# Side-chain changes in a nanobody against ribosomal protein bS6

Our target was the bacterial small ribosomal subunit protein bS6: MRVYELVLVLKTSLSETNRKKLLETIKGFLPDFKIVKEEEWGQKPLAYSITREIAGYYLNWVFELKGELPKDFEKKLITNDNILRHLLLKKK

We started from this nanobody, numbered sequentially like the target: QLQLVESGGGLVQAGGSMRLSCAASRNIDYYRMGWHRQAPGKQRELVAKIESSRPTYADSVKGRFTISRDNTKNTVYLQMNSLKVEDTAVYYCAAEDFFSGLVYWGQGTQVTVSS

Backbone model:
């Protein structure tokens, strides 16, 4: 059993509906996972510039995987224009 | 305020190996950790950085140096193999806060590679 934490910083221009759709898309990148904790930290000013954005929408997942993390998972996050930044931590 | 203390530097012969450690005063989970170096009369340059488990290296050290982190010990390591005289420098540990973008620096540790 592997445990991960994922911090996502999303564009604030996303509607709540489109943000939820994006989150479901991201969950689809992970096979056989279980969300242990899901927190929305909300809109925060960016202390540093990311692609001309002055604020980001922060959220945090803690999830469990039975298998290995897909090798292309972070690449799929990096290539999505609505994801400004992410941090993936292996907890266990 | 995050404090960083480097250790493990010293004198080593060319071709040798050395491992640097950087102890952080608190949890480093939300920090991008890195090593920089500054040779006499030169500008400080990036050697290696690691975010989560993804390392990035300067071209001059690829294949010879390995950065790693142990978040349970709040410690970052730099394993340096096949050392060259050109690797002589003061090595600094750096931590970039994921949220604020603020960067914290250690005081540095001297690495001297003799021929």
């Amino acid at each position: 059993m592997r445990v991960y934490e994922l911090v996502l910083v999303l564009k604030t221009s996303l509607s709540e509906t489109n943000r939820k759709k994006l989150l479901e898309t991201i969950k689809g990148f992970l096979p056989d996972f279980k969300i242990v904790k899901e927190e929305e930290w909300g809109q925060k000013p960016l202390a540093y510039s990311i692609t001309r954005e002055i604020a980001g929408y922060y959220l945090n997942w803690v999830f469990e995987l039975k298998g290995e993390l897909p090798k292309d998972f972070e690449k799929k996050l990096i290539t999505n224009d609505n994801i400004l930044r992410h941090l993936l931590l292996k907890k266990k | 305020q995050l404090q960083l203390v480097e250790s493990g530097g010293g004198l080593v012969q060319a071709g040798g190996s050395m491992r640097l450690s950087c102890a952080a005063s608190r949890n480093i989970d939300y920090y991008r950790m890195g090593w920089h170096r500054q040779a006499p009369g030169k500008q400080r340059e990036l050697v290696a950085k690691i975010e989560s488990s993804r390392p990035t290296y300067a071209d001059s050290v690829k294949g010879r140096f390995t950065i790693s982190r142990d978040n349970t010990k709040n410690t970052v390591y730099l394993q340096m193999n096949s050392l060259k005289v050109e690797d002589t420098a003061v090595y600094y540990c750096a931590a970039e806060d994921f949220f604020s973008g603020l960067v914290y620096w250690g005081q540095g540790t001297q690495v001297t590679v003799s021929s």

Every structure and binding outcome that follows was computed, and none was measured.

## 1. R32K and E96L

The binder with R32K in CDR1 and E96L in CDR3 was a weaker predicted hit than the starting design, our first baseline. Both original residues lay near the target's R85: R32 brought a like charge close to it, and E96 just grazed it. The variant could not be placed reliably, so we had no new contacts to inspect and could not apportion the loss between the changes.

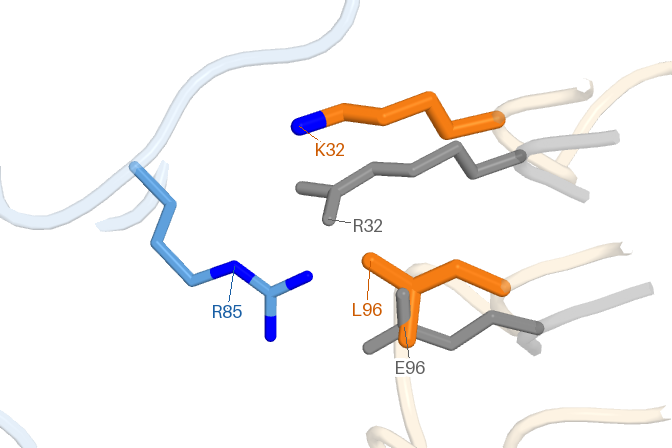
R32K and E96L beside the target's R85, with old side chains in gray, new ones in orange and target residues in blue. In every panel, a dashed line is a polar contact in that particular model; the discussion ignores those that don't recur across predictions.

## 2. Y30L

Y30L, in CDR1, was evaluated for its effect on binding, and the prediction was strongly unfavorable. The tyrosine had made a hydrogen bond to the target's E5 and rested against E5, L87 and L89. Leucine is hydrophobic but has neither the ring nor the hydroxyl. With no trustworthy model of the new complex, we could not tell whether either absence explained the drop.

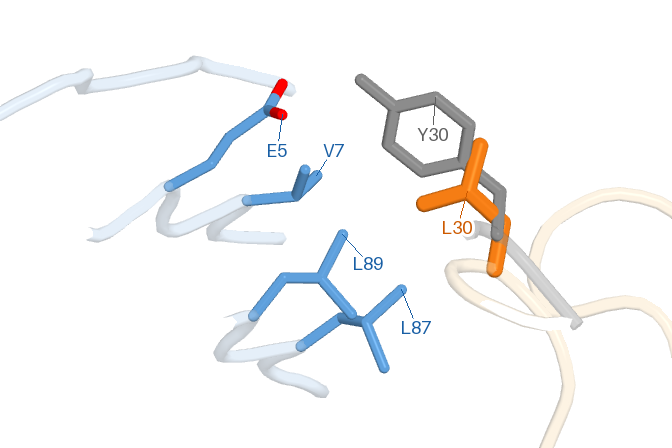
Y30L among the target's E5, V7, L87 and L89.

## 3. R32Y

In our computational screen, R32Y was predicted to strengthen binding. Where arginine had set a positive charge beside the target's R85, tyrosine lay against R85 and L87 and hydrogen-bonded to the backbone of H86. Elsewhere, the binder's R54 gained contact with the target's E74, while the binder's E51 lost its salt bridge to R85.

Replacing a repulsion with a ring that fitted this strand plausibly outweighed the lost ion pair. This variant became the baseline.

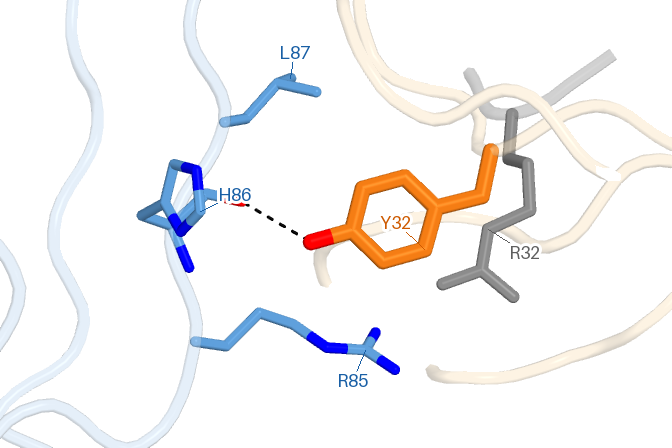
R32Y next to the target's R85, H86 and L87.

## 4. F98Q

Under F98Q, in CDR3, the interface was expected to become much weaker. Consider where the phenylalanine had sat: against the target's V7, V9, R85, H86 and L87, with its backbone hydrogen-bonded to R85. The variant yielded no dependable binding arrangement. Presumably a polar amide was a poor substitute for a ring on this largely hydrophobic patch of sheet.

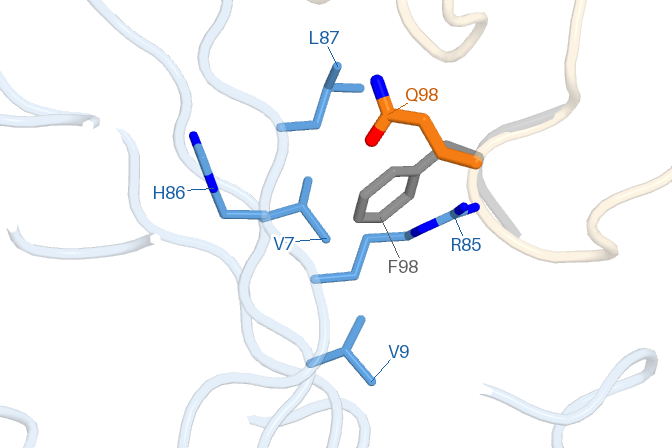
F98Q laid onto the earlier design's pose, with the target's V7, V9, R85, H86 and L87.

## 5. F98M

The binder with F98M was a far weaker predicted hit than the baseline. Methionine preserved the hydrophobic character of the residue that had covered the target's V7, V9 and L87, yet this complex, too, could not be modelled with confidence. That suggested greasiness alone was insufficient, and that the particular flat, rigid shape of phenylalanine mattered.

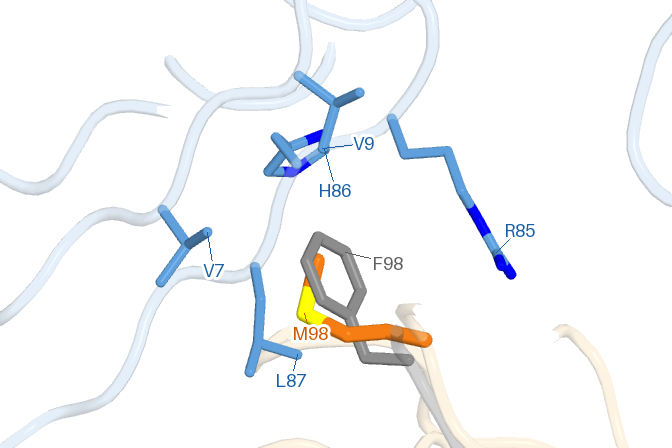
F98M with the target's V7, V9, R85, H86 and L87.

## 6. Y32L and F98Y

Y32L and F98Y were evaluated together, and the computed call on binding was strongly unfavorable. Both original rings had leaned on the target's R85 and L87. Leucine could not reproduce the side-chain hydrogen bond from position 32 to the target's H86 backbone, while tyrosine added a hydroxyl to a ring that had faced hydrophobic residues. Either might have hurt, but the variant's placement was too uncertain to say more.

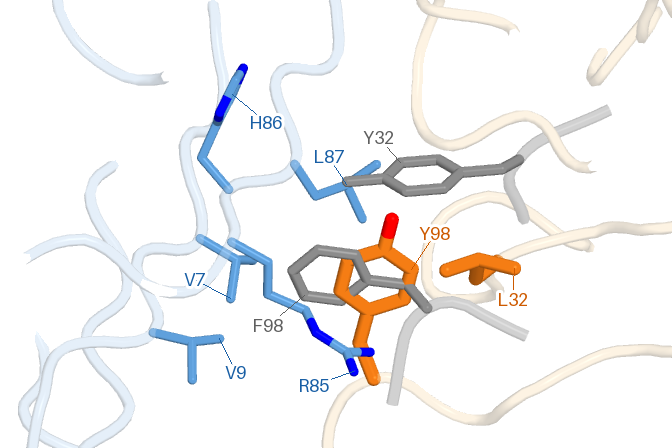
Y32L and F98Y with the target's V7, V9, R85, H86 and L87.

## 7. R54V and L102A

In our screen, R54V in CDR2 together with L102A in CDR3 was predicted to strengthen binding greatly. Valine touched the same target helix residues as arginine had, E74 and I78, and binder position 102 made no lasting contact before or after. The binder's S52 shifted its packing from the target's L88 to H86 and L87.

A compact hydrophobic side chain may have suited I78 better than a long, flexible, charged one. Still, the contacts hardly explained so large a gain, and neither change was tested alone. Both were carried into the new baseline, alongside R32Y.

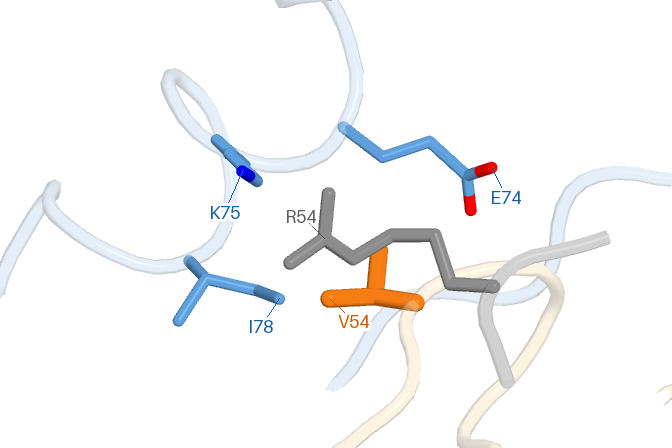
R54V beside the target's E74, K75 and I78.

## 8. Y30F and F99P

Under Y30F and F99P, the modelled interface became much weaker. F30 still met the target's L87 and L89 but, lacking the hydroxyl, lost touch with E5. In CDR3, F99 had nestled against the target's V7, W41 and Y58, whereas proline offered only a backbone hydrogen bond to Y58.

The binder's neighboring F98 also lost its backbone bond to the target's Y48. Proline may have both uncovered a hydrophobic patch and bent the loop, although we could not separate its effect from that of Y30F.

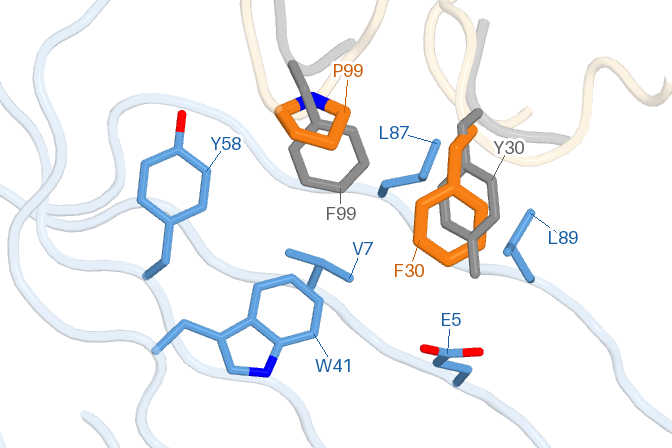
Y30F and F99P with the target's E5, V7, W41, Y58, L87 and L89.

## 9. Y32F

The binder with Y32F was predicted to be a weaker hit than the baseline. Here we had a clean comparison, because only a hydroxyl was removed. The ring stayed against the target's R85 and L87, but the hydrogen bond to the H86 backbone disappeared, as did the contact between the binder's S52 and H86. The hydroxyl therefore seemed to contribute something that packing alone did not supply.

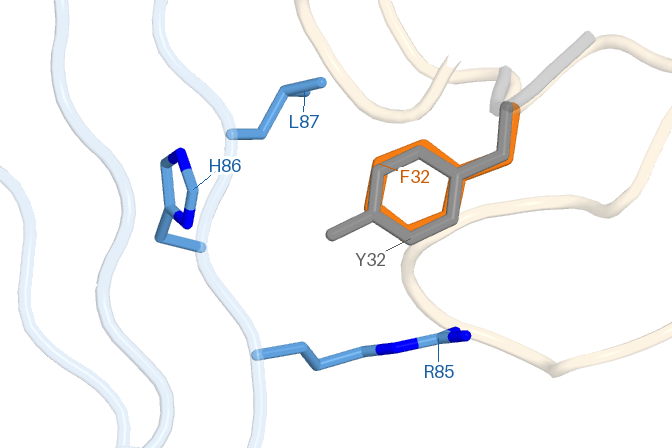
Y32F next to the target's R85, H86 and L87.

## 10. E51F and S53F

E51F and S53F, both in CDR2, were evaluated for their effect on binding, and the prediction was unfavorable. Position 51 stayed peripheral, brushing the target's I78 instead of E74. F53 kept a backbone hydrogen bond to the target's E74 and added packing against E74 and L88, but gave up serine's side-chain bond to E74.

Between them, the binder's S52 moved its packing from the target's H86 and L87 to L88. The added bulk apparently did not repay what the pair disturbed.

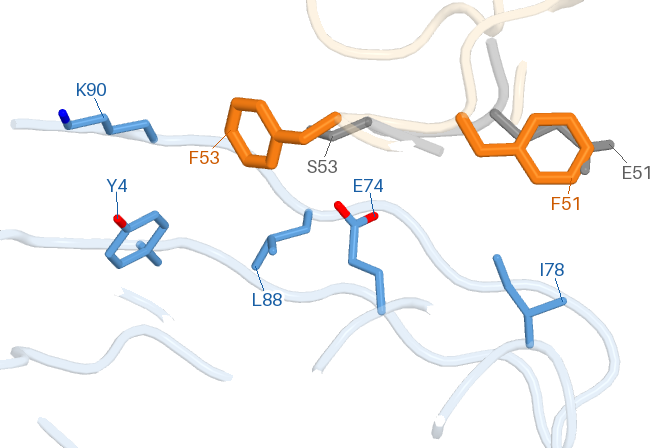
E51F and S53F with the target's Y4, E74, I78, L88 and K90.

## 11. Y32H

Our screen predicted that Y32H would weaken binding. Histidine formed a hydrogen bond to the target's R85, but it lost tyrosine's packing against R85 and L87 and the bond to the H86 backbone. The smaller ring probably lacked the reach to do both of tyrosine's jobs.

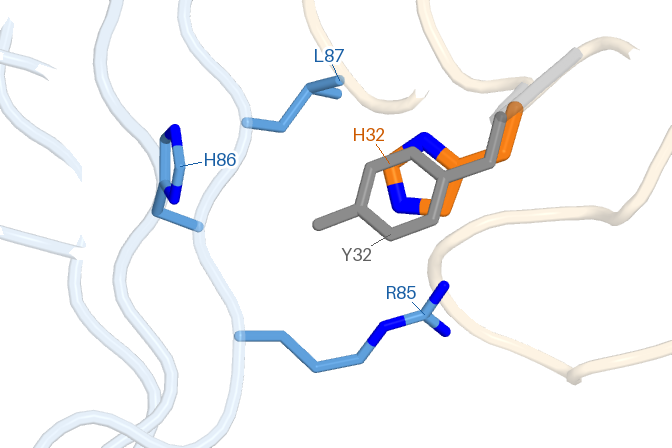
Y32H beside the target's R85, H86 and L87.

## 12. S100Y

Under S100Y, in CDR3, the interface was expected to become neither appreciably stronger nor weaker. Serine had only skimmed the target's loop residues A47 and Y48, and the much larger tyrosine did no more. The ring seemed to find little to settle against at this edge of the site, and the baseline kept its serine.

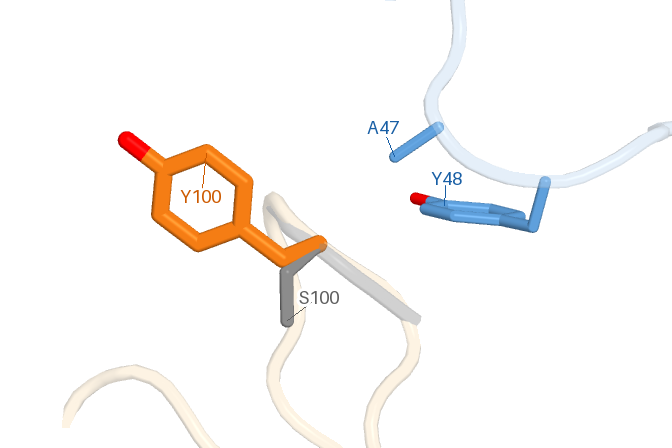
S100Y near the target's A47 and Y48.

## 13. Y32N and F98W

The binder with Y32N and F98W came out as a far weaker predicted hit. Asparagine scarcely reached the target's R85, forfeiting tyrosine's packing and hydrogen bond. Tryptophan covered the same target residues as F98 had, but lost the backbone bond to the target's Y48.

The binder's V54 also parted from the target's I78, and the binder's E96 lost a salt bridge to R85. These scattered losses could not be assigned to either change alone.

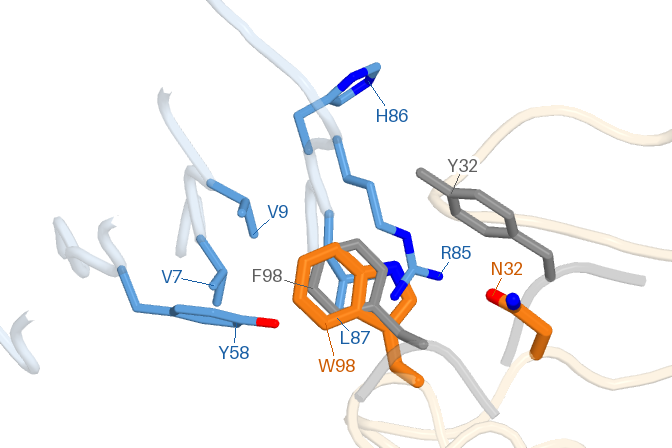
Y32N and F98W with the target's V7, V9, Y58, R85, H86 and L87.

## 14. Y30V

Y30V was evaluated next, and the computed call on binding was roughly neutral. Valine retained contact with the target's L87 but let go of E5 and L89. The binder's Y32 and S52 also came off L87, and its F99 came off the target's W41.

The contacts did not explain why this cost so little, particularly when leucine here had fared so poorly in the starting design. The bond to E5 was evidently dispensable in this variant, but Y30 stayed in the baseline.

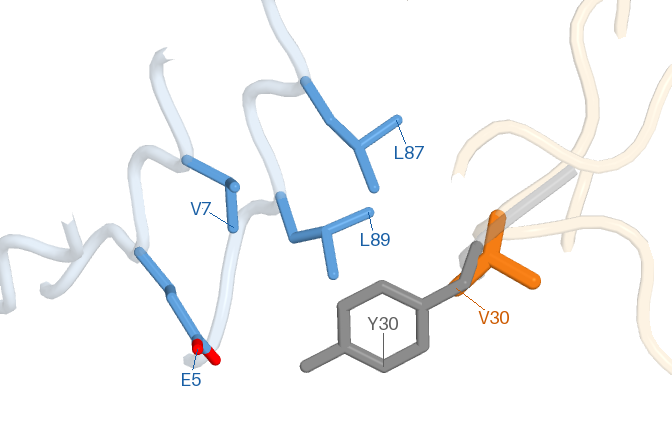
Y30V among the target's E5, V7, L87 and L89.

## 15. Y32Q

In our screen, Y32Q was predicted to weaken binding sharply. Glutamine made only glancing contact with the target's R85, replacing neither the ring's packing nor the bond to H86. The binder's E51 regained its salt bridge to R85, while its F98 lost a backbone bond to that residue. Once again, tyrosine's fit along the strand appeared to be worth more than this ion pair.

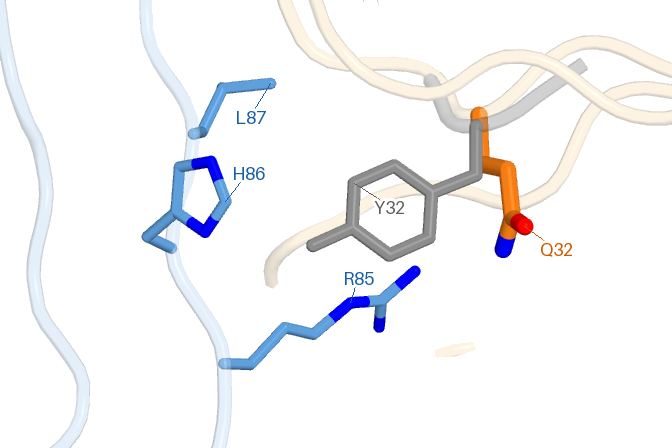
Y32Q next to the target's R85, H86 and L87.

## 16. Y30I and E51L

Under Y30I and E51L, the predicted interface became much weaker. Of tyrosine's target partners, isoleucine kept only L87, which lost its contacts with the binder's Y32 and S52. Leucine at 51, like glutamate before it, hardly met the target's E74.

These losses resembled those of the tolerated Y30V, so they did not account for the drop. The cause could have been isoleucine's extra carbon, the replacement of glutamate, or both.

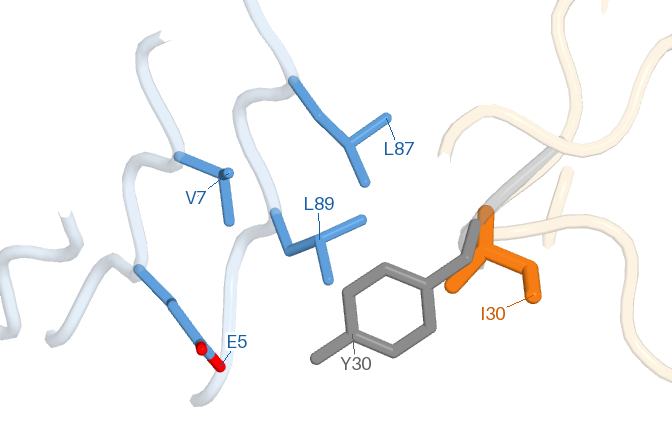
Y30I among the target's E5, V7, L87 and L89.

## 17. E51Y and S100T

The binder with E51Y and S100T was a weaker predicted hit than the baseline. Position 51 remained at the fringe of the target's E74, and threonine brushed only the target's A47, where serine had also brushed Y48. The binder's S52 again traded packing against the target's H86 and L87 for L88. That hinted at an indirect disturbance of CDR2, though neither change was isolated.

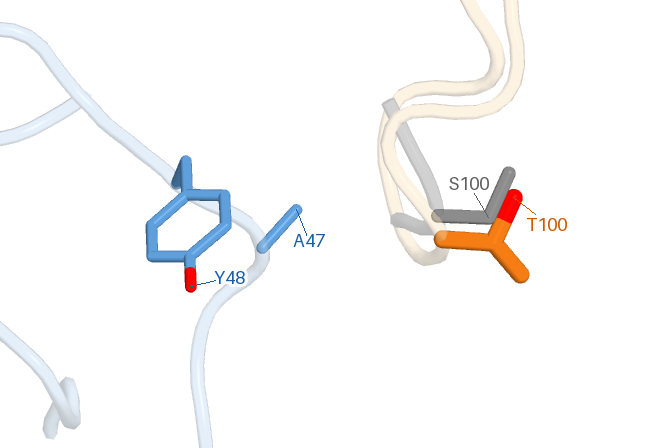
S100T near the target's A47 and Y48.

## What bS6 wanted from a binder

The best design overall was variant 7, carrying R32Y, R54V and L102A. It was predicted to bind far better than the start, with moderate confidence in the modelled interface.

Its sequence was: QLQLVESGGGLVQAGGSMRLSCAASRNIDYYYMGWHRQAPGKQRELVAKIESSVPTYADSVKGRFTISRDNTKNTVYLQMNSLKVEDTAVYYCAAEDFFSGAVYWGQGTQVTVSS

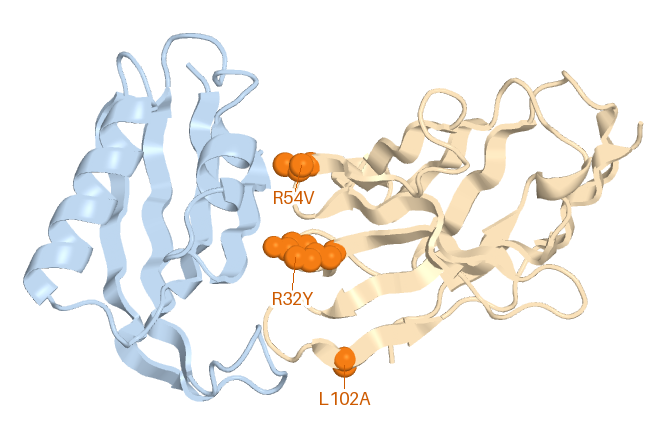
The whole final complex, with the target in pale blue, the binder in pale orange and side chains that differ from the start as orange spheres.

So what did the predictions favor? First, they favored aromatic side chains across the target's sheet. Binder position 32 did best with tyrosine, its ring against the target's R85 and L87 and its hydroxyl bonded to the H86 backbone. Position 98 did best with phenylalanine, covering the target's V7, V9 and R85 through L87. The binder's F99 extended that cover to the target's W41 and Y58, though it was never changed alone. The binder's Y30 spanned the target's E5, L87 and L89, with valine a comparable alternative.

Around this core, the favored design had small CDR2 residues: S52 and S53 hydrogen-bonded to the target's E74, and V54 rested on E74 and I78. The support for V54 came only in company with A102. In CDR3, E96 supplied an opposite charge for the target's R85.

Finally, the predictions argued against a positive charge or a polar amide at binder position 32, glutamine or methionine at 98, and leucine at 30. Paired changes also cast doubt on proline at 99 and on hydrophobic replacements at 51 and 53, while extra bulk at 100 brought no predicted benefit.